# Minibinder design against an Akkermansia RlpA family protein

The target is a septal ring lytic transglycosylase of the RlpA family from Akkermansia, possibly one domain of the full protein. Its site is a surface of strands and loops that mixes aromatic, polar and charged side chains.

Target sequence: MSVADALKYSETGYASWYGGKGRSMKTSSGEYINPQSSMTAAHTTLPMPCKVKVTCLATGKSAIVRINNRGPFHSNRLIDLTAAAASHIGLRSRGVSKVRLEVISVGDGPYEVFAR

Starting design, a 93-residue minibinder: MGLDLDFNESEFNEKEKRLFEALRKRLIKLGANEMTAQEFAGAYVKQKKEKGKPLSREEKRKVISEVIDYQPQLADIGSESLLSVLDEVEREQ

A model of the two together, with the target as the first chain:
């Protein structure tokens, strides 16, 4: 997905979570994270890195996550959150729940571009 | 009693790495994200490596059960599907 398209991105869909064991793991972007503390997520097409506001529709709670992983490619889920991110928005106890995604920014450091 | 599911990919030999990659790719096709697929495949290959011979069907079910506790999206795929994948991939190796 292009940066321009990502900056306009908003979508509602299902989310799940991963990383309940809490071991350090390498993501698709090459970053090492601990899913019990890192606020990150997996998405199929959004640029890596980008920051996305994720709102759990059942709880109304939101968090900002960094997209640093790929998938789920063969599922009806829109995004998979780390256990930490899911806990923050009250999604972890629900397993799978509906969320709204809104891109905040694309890139990092001097090349970060904010939406709006 | 819990299994030790922690693995180090660098400790896998050539055959183990091929099995790991085949399992990882199949889990992705079943709907796992890349990290979840890596976690399941690595845990399974580690258990097989430590036994040094084929896992029984009951031993495969135990690995599946323990990984599902840490990965709810694998529960969504289902233990029967995961068991079938293990059998199919190993037959293809």
């Amino acid at each position: 997905m292009s940066v321009a398209d990502a900056l306009k991105y908003s979508e509602t869909g299902y989310a799940s979570w991963y990383g309940g064991k809490g071991r350090s793991m390498k993501t698709s972007s090459g970053e090492y994270i601990n899913p019990q503390s890192s606020m990150t997520a997996a998405h199929t097409t959004l640029p890596m890195p980008c920051k996305v506001k994720v709102t759990c529709l059942a709880t109304g709670k939101s968090a900002i996550v960094r997209i640093n992983n790929r998938g789920p490619f063969h599922s009806n889920r829109l995004i998979d959150l780390t256990a930490a991110a899911a806990s923050h928005i009250g999604l972890r106890s629900r397993g799978v729940s509906k969320v709204r995604l809104e891109v905040i920014s694309v890139g990092d450091g001097p090349y970060e571009v904010f939406a709006r | 009693m819990g299994l030790d599911l922690d693995f180090n990919e660098s400790e896998f030999n050539e055959k183990e790495k091929r099995l790991f990659e085949a399992l990882r790719k199949r889990l992705i096709k079943l709907g796992a994200n890349e990290m979840t697929a890596q976690e399941f495949a690595g845990a399974y290959v580690k258990q097989k490596k430590e036994k040094g011979k084929p896992l029984s069907r009951e031993e495969k079910r135990k690995v599946i059960s323990e990984v599902i506790d840490y990965q709810p999206q694998l529960a969504d795929i289902g233990s029967e599907s995961l068991l079938s994948v293990l059998d199919e991939v190993e037959r293809e190796q």

All structures and effects described here come from computation, not experiment. Mutations are in the binder, and each mutant is made from, and compared with, the best design so far.

## The central helices and the N-terminal loop

Glu34Leu with Gln73Asn is predicted to be beneficial. Leu34 gives up a hydrogen bond to target Ser28 but still packs against target Arg70 and Phe73. The shorter Asn73 loses target Arg77, keeps its hydrogen bond to target Asp80 and now lies against target Trp17 and Tyr18, pairing backbones with Trp17. A closer fit may explain the gain, though neither mutation is tested alone. Both are kept.

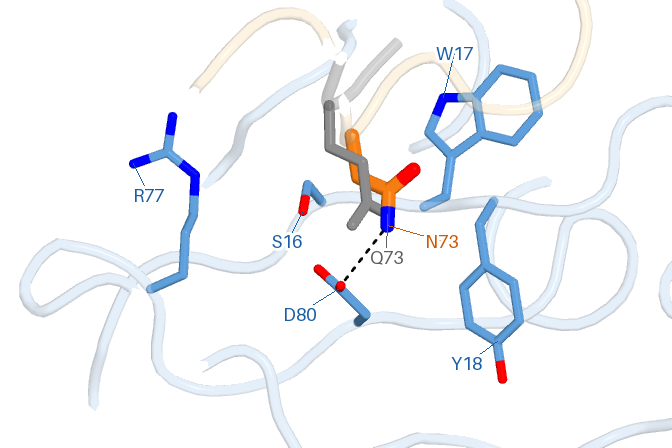
Gln73Asn near target Trp17, Tyr18, Arg77 and Asp80, with the old side chain gray, the new one orange and target residues blue. The close-ups each come from a single predicted structure, whose polar contacts are dashed; the text follows the consensus of the predictions, so the two can differ.

Leu5Thr raises computed binding and is carried forward. Leucine only grazes target Lys21, whereas threonine forms a hydrogen bond with it, so a small polar residue seems to suit this edge.

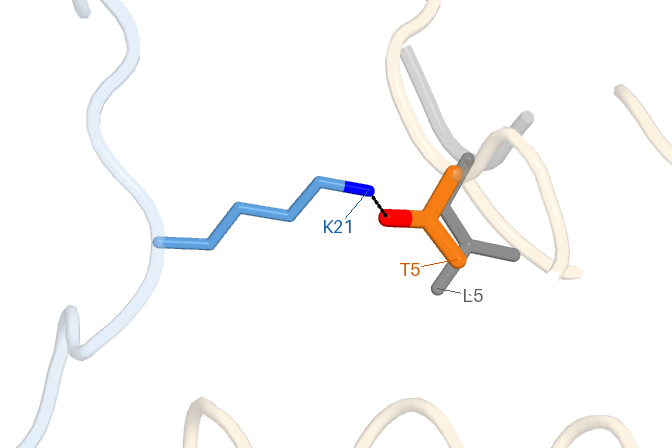
Leu5Thr beside target Lys21.

With Asp4Gln and Met35Phe, computed binding goes down. Position 4 has no stable target contact in either form. Phe35 retains target Tyr18, Met25 and Ile33 and trades Thr27 and Asn69 for Pro35, while binder Asn33 loses its hydrogen bond to target Asp80. Either mutation could be responsible, and the pair is dropped.

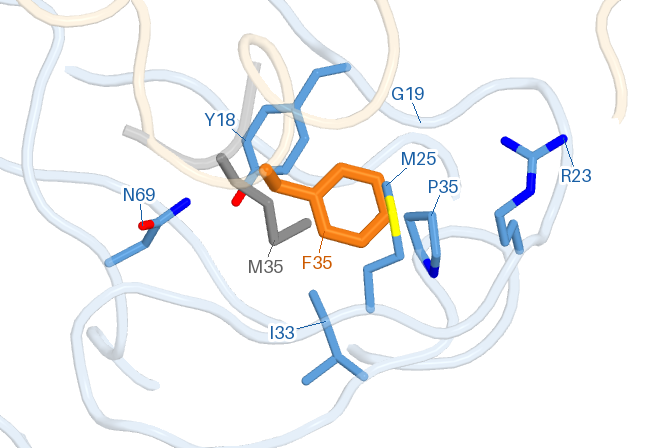
Met35Phe among target Tyr18, Met25, Ile33 and Pro35.

## The surface around target Trp17, Tyr18 and Asp80

Asn33Phe with Pro72Leu is predicted to be strongly deleterious, leaving no reliable model of the complex. Binder Asn33 normally hydrogen-bonds to target Asn69 and Asp80, which a phenyl ring cannot do. The mutant also removes the proline that rests on target Trp17.

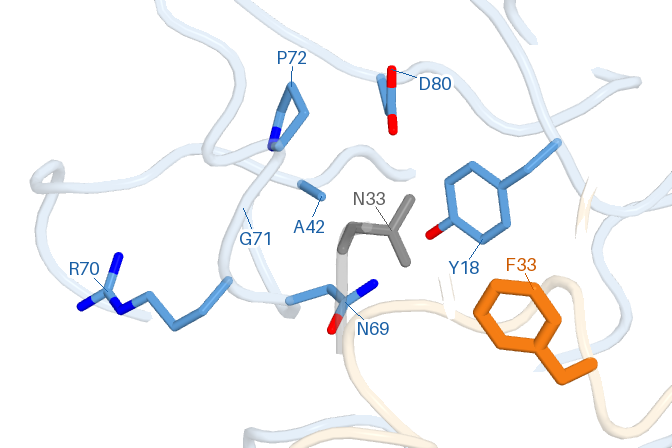
Asn33Phe overlaid on the earlier pose, near target Tyr18, Ala42, Asn69 and Asp80.

Pro72Ile alone lowers computed binding. Isoleucine also packs against target Trp17, so the contacts do not explain the drop. Proline's rigidity may help at the start of the binder's fourth helix.

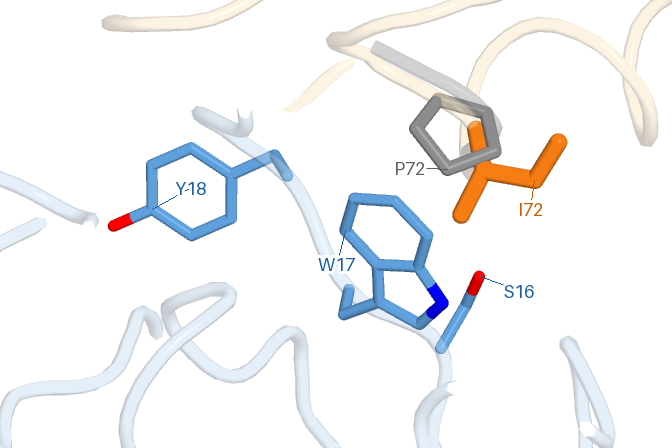
Pro72Ile beside target Trp17.

The combination of Leu3Ser, Met35Phe and Asp76Asn is predicted to be beneficial. Position 3 stays clear of the target. Phe35 replaces a flexible chain with a ring on the largely hydrophobic patch of target Tyr18, Met25, Ile33 and Pro35, and this time binder Asn33 keeps its bond to target Asp80. Binder Asn76 exchanges a salt bridge with target Arg77 for hydrogen bonds to target His74 and Asn76, while binder Thr5 loses its bond to target Lys21. The credit cannot be divided, and all three mutations are kept.

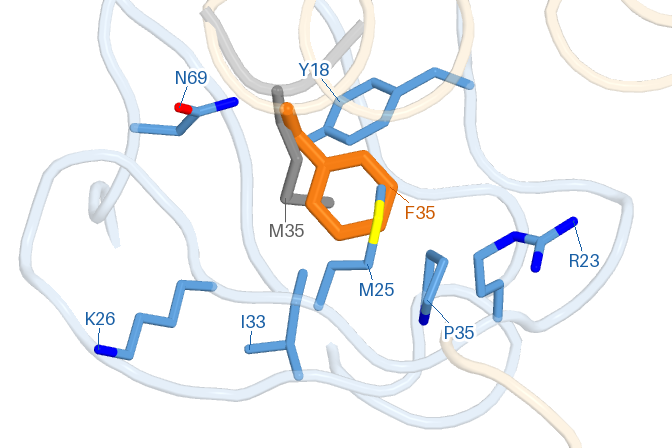
Met35Phe with target Tyr18, Met25, Ile33 and Pro35.

Computed binding falls sharply with Thr36His and Gln38Phe, and no dependable pose emerges. Binder Thr36 only brushes target Tyr18, while binder Gln38 lies on target Met25 and hydrogen-bonds to the backbone of target Lys26. Phenylalanine cannot supply that side-chain bond, and the two rings may crowd the interface.

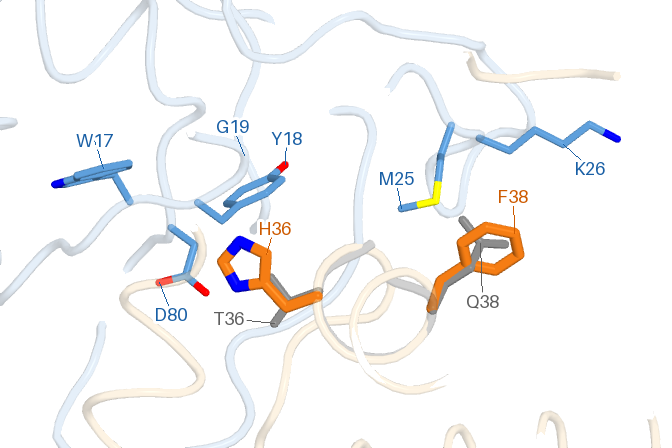
Thr36His and Gln38Phe overlaid on the earlier pose, near target Tyr18, Met25 and Lys26.

## The rim and the helix faces

Asp4Gln on its own is predicted to be strongly deleterious. Neither residue holds a contact with the target, and the one addition, a hydrogen bond from binder Asn73 to target Arg77, does not explain the loss. The result suggests that Asp4Gln also weighed on its earlier pairing with Met35Phe.

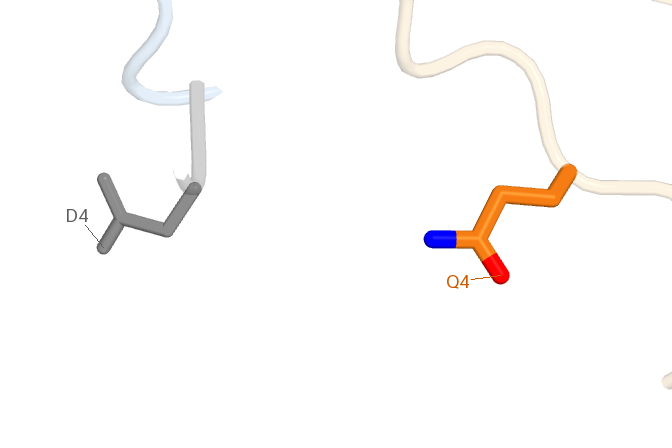
Asp4Gln with the old binder overlaid on the new pose and no target residue near enough to draw.

Pro72Lys sends computed binding down. Lysine keeps target Trp17, adds a backbone hydrogen bond to it and reaches target Gly95. However, binder Asn73 stops packing against target Trp17 and Tyr18, and binder Gly31 loses its backbone bond to target Phe73. As with isoleucine, touching the tryptophan appears insufficient to replace proline.

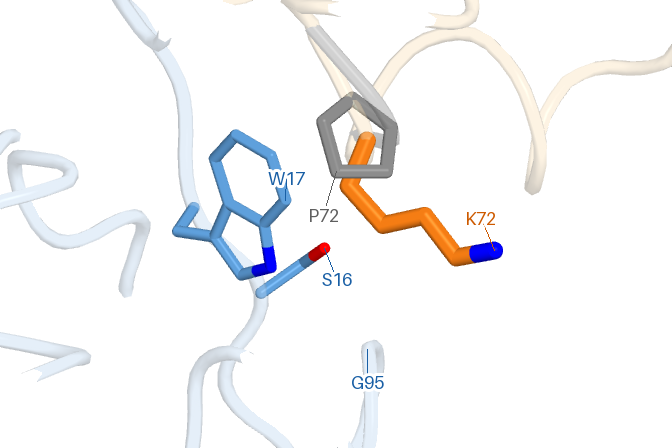
Pro72Lys near target Ser16, Trp17 and Gly95.

Together, Thr5Ala, Ile28Thr and Glu39Val cause a large drop in computed binding, with no trustworthy pose. Binder Thr5 is marginal here, but Ile28 packs against target Phe73, and Glu39 lies on target Met25 and forms a salt bridge with target Arg23. Losing hydrophobic bulk and a charge pair at once may be too costly.

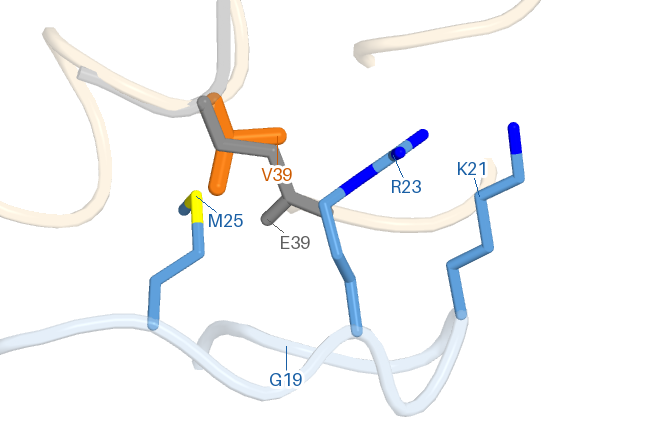
Glu39Val overlaid on the earlier pose, near target Arg23 and Met25.

Leu34Ala with Glu39Asp is predicted to be deleterious. Alanine retains the backbone bond to target Arg70 but loses leucine's packing against target Ser28, Arg70 and Phe73. Aspartate still touches target Met25 but forms no salt bridge with target Arg23. Side-chain reach may matter at either position.

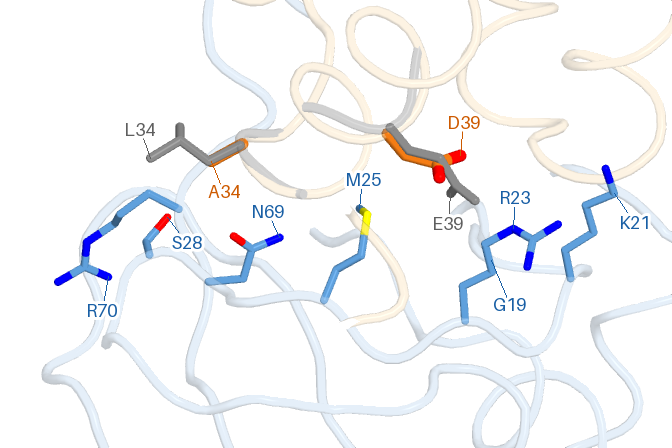
Leu34Ala and Glu39Asp with target Arg23, Met25, Ser28 and Arg70.

## The His74 loop and the polar anchors

Computed binding goes up with Ala32Asn, which joins the best design so far. Alanine skims target Phe73, and asparagine just as lightly skims target His74, so the contacts offer no clear reason. Asparagine might favor the shape of this binder loop.

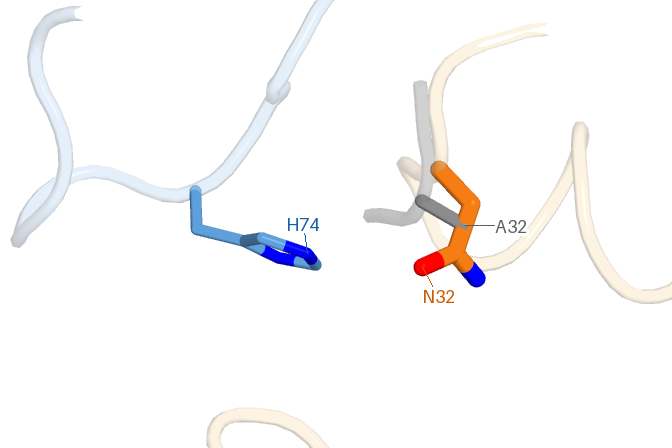
Ala32Asn beside target His74.

Gln38Leu, Gln71Arg and Pro72Ala are jointly predicted to be highly deleterious, and the complex cannot be modelled with confidence. Leucine lacks the amide with which Gln38 bonds to the target Lys26 backbone. Arginine brings length and charge where Gln71 meets target Tyr18, and alanine removes the proline on target Trp17. Any of these could contribute.

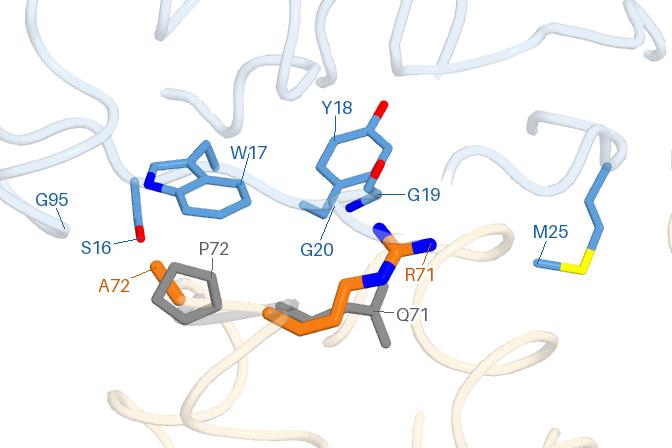
Gln71Arg and Pro72Ala overlaid on the earlier pose, near target Trp17 and Tyr18.

For Thr36Ala, Lys62Glu and Ile77Met, computed binding drops steeply. Position 36 loses a faint contact with target Tyr18, position 62 stays away from the target, and position 77 still only grazes target His74. Although binder Asn76 gains contact with His74, binder Asn73 loses both its packing and its hydrogen bond to target Asp80, so the harm may be indirect.

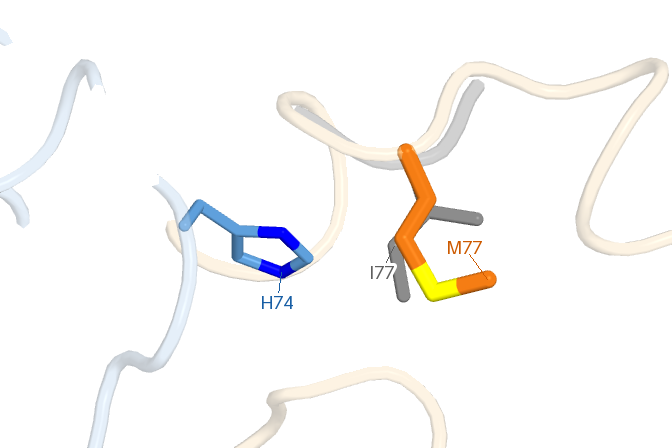
Ile77Met beside target His74.

Phe7Met, Asn33Arg and Tyr70His together are predicted to be very deleterious and yield no credible pose. Binder Phe7 ordinarily covers target Arg23 and Met25, and binder Tyr70 lies along target Gly20 and Lys21. Arginine could in principle pair with target Asp80, but it may be too long for the space Asn33 occupies. The effects cannot be separated.

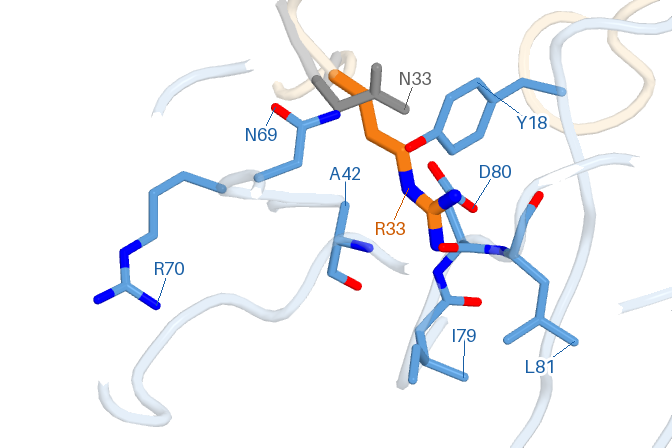
Asn33Arg overlaid on the earlier pose, near target Tyr18, Ala42, Asn69 and Asp80.

Asn32Phe is predicted to be about neutral, so Asn32 stays. The ring packs against target His74, and binder Leu30 and Asn76 gain hydrogen bonds to that histidine. This position evidently tolerates bulk, but the extra contact brings no clear advantage.

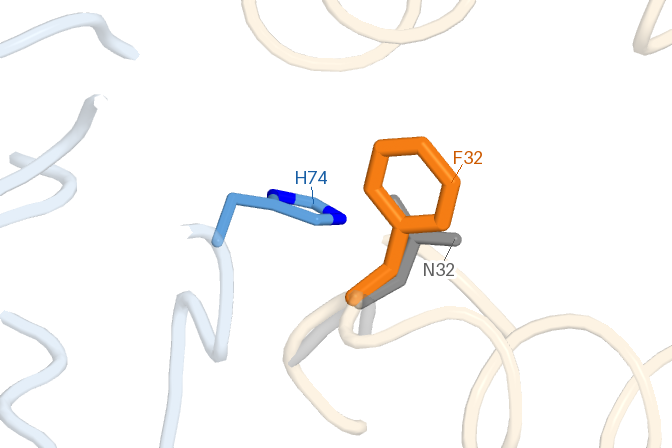
Asn32Phe beside target His74.

Thr5Ile with Phe35Asn greatly reduces computed binding. Ile5 adds packing against target Lys21 and Arg23. Asn35 hydrogen-bonds to target Asn69 and the Lys26 backbone but leaves target Ile33 and Pro35, and binder Asn33 loses its own bond to target Asn69. The new polar bonds probably fail to make up for lost hydrophobic cover, though Ile5 may share the blame.

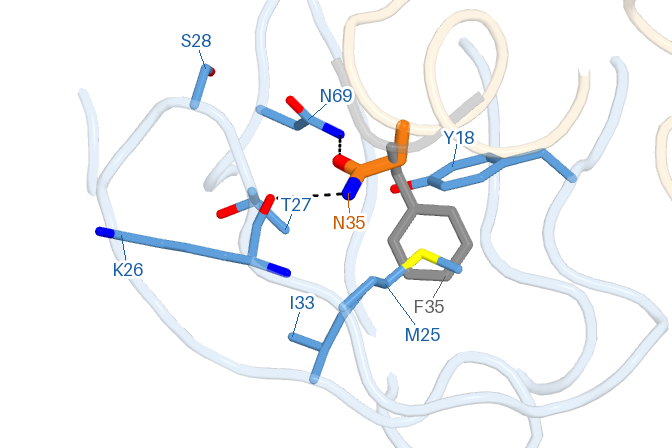
Phe35Asn among target Tyr18, Met25, Lys26, Ile33 and Asn69.

Gly31Tyr is predicted to be strongly deleterious, with no convincing pose. Binder Gly31 pairs its backbone with that of target Phe73. A large side chain probably blocks this close approach or strains the loop.

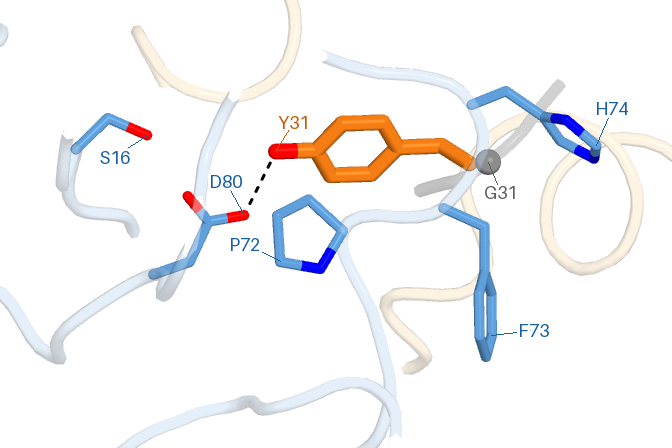
Gly31Tyr overlaid on the earlier pose, near target Pro72, Phe73 and His74.

## What this target wants from a binder

The best design overall carries Leu3Ser, Leu5Thr, Ala32Asn, Glu34Leu, Met35Phe, Gln73Asn and Asp76Asn. Its interface is modelled with confidence, and its computed binding is far better than that of the starting design.

Final sequence: MGSDTDFNESEFNEKEKRLFEALRKRLIKLGNNLFTAQEFAGAYVKQKKEKGKPLSREEKRKVISEVIDYQPNLANIGSESLLSVLDEVEREQ

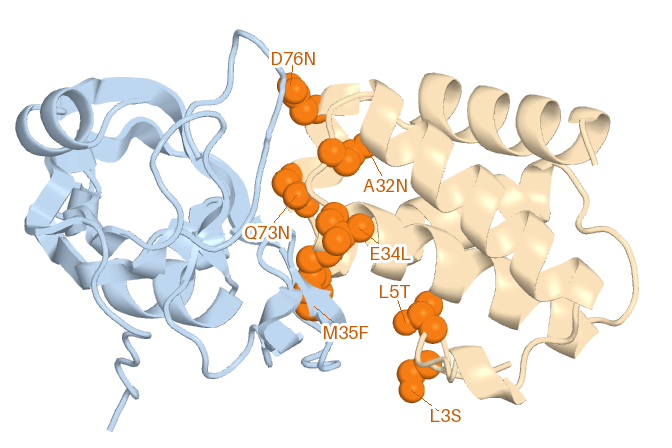
The final complex, with the target pale blue, the binder pale orange and side chains that differ from the start as orange spheres.

The predictions favor compact amides at binder positions 33 and 73, both hydrogen-bonded to target Asp80, beside a hydrophobic residue such as Phe35 over target Tyr18, Met25, Ile33 and Pro35. They also favor Pro72 on target Trp17 and Gly31 against the target Phe73 backbone.

Around this core, the favored design has binder Leu34 for packing, Gln38 for its bond to the target Lys26 backbone, Glu39 and Phe7 on target Met25, Tyr70 along target Gly19 to Lys21, and Asn76 by target Asn76 and Arg77. Support for these, and for positions 33, 35 and 73, comes from combined mutations and is less certain. At the edge, threonine is preferred to leucine at position 5, and position 32 accepts asparagine or phenylalanine.

The predictions argue against bulk at binder positions 31 and 33, a polar residue at 35, shorter side chains at 34 and 39, and replacing Pro72. They also favor keeping Asp4, although it has no stable target contact.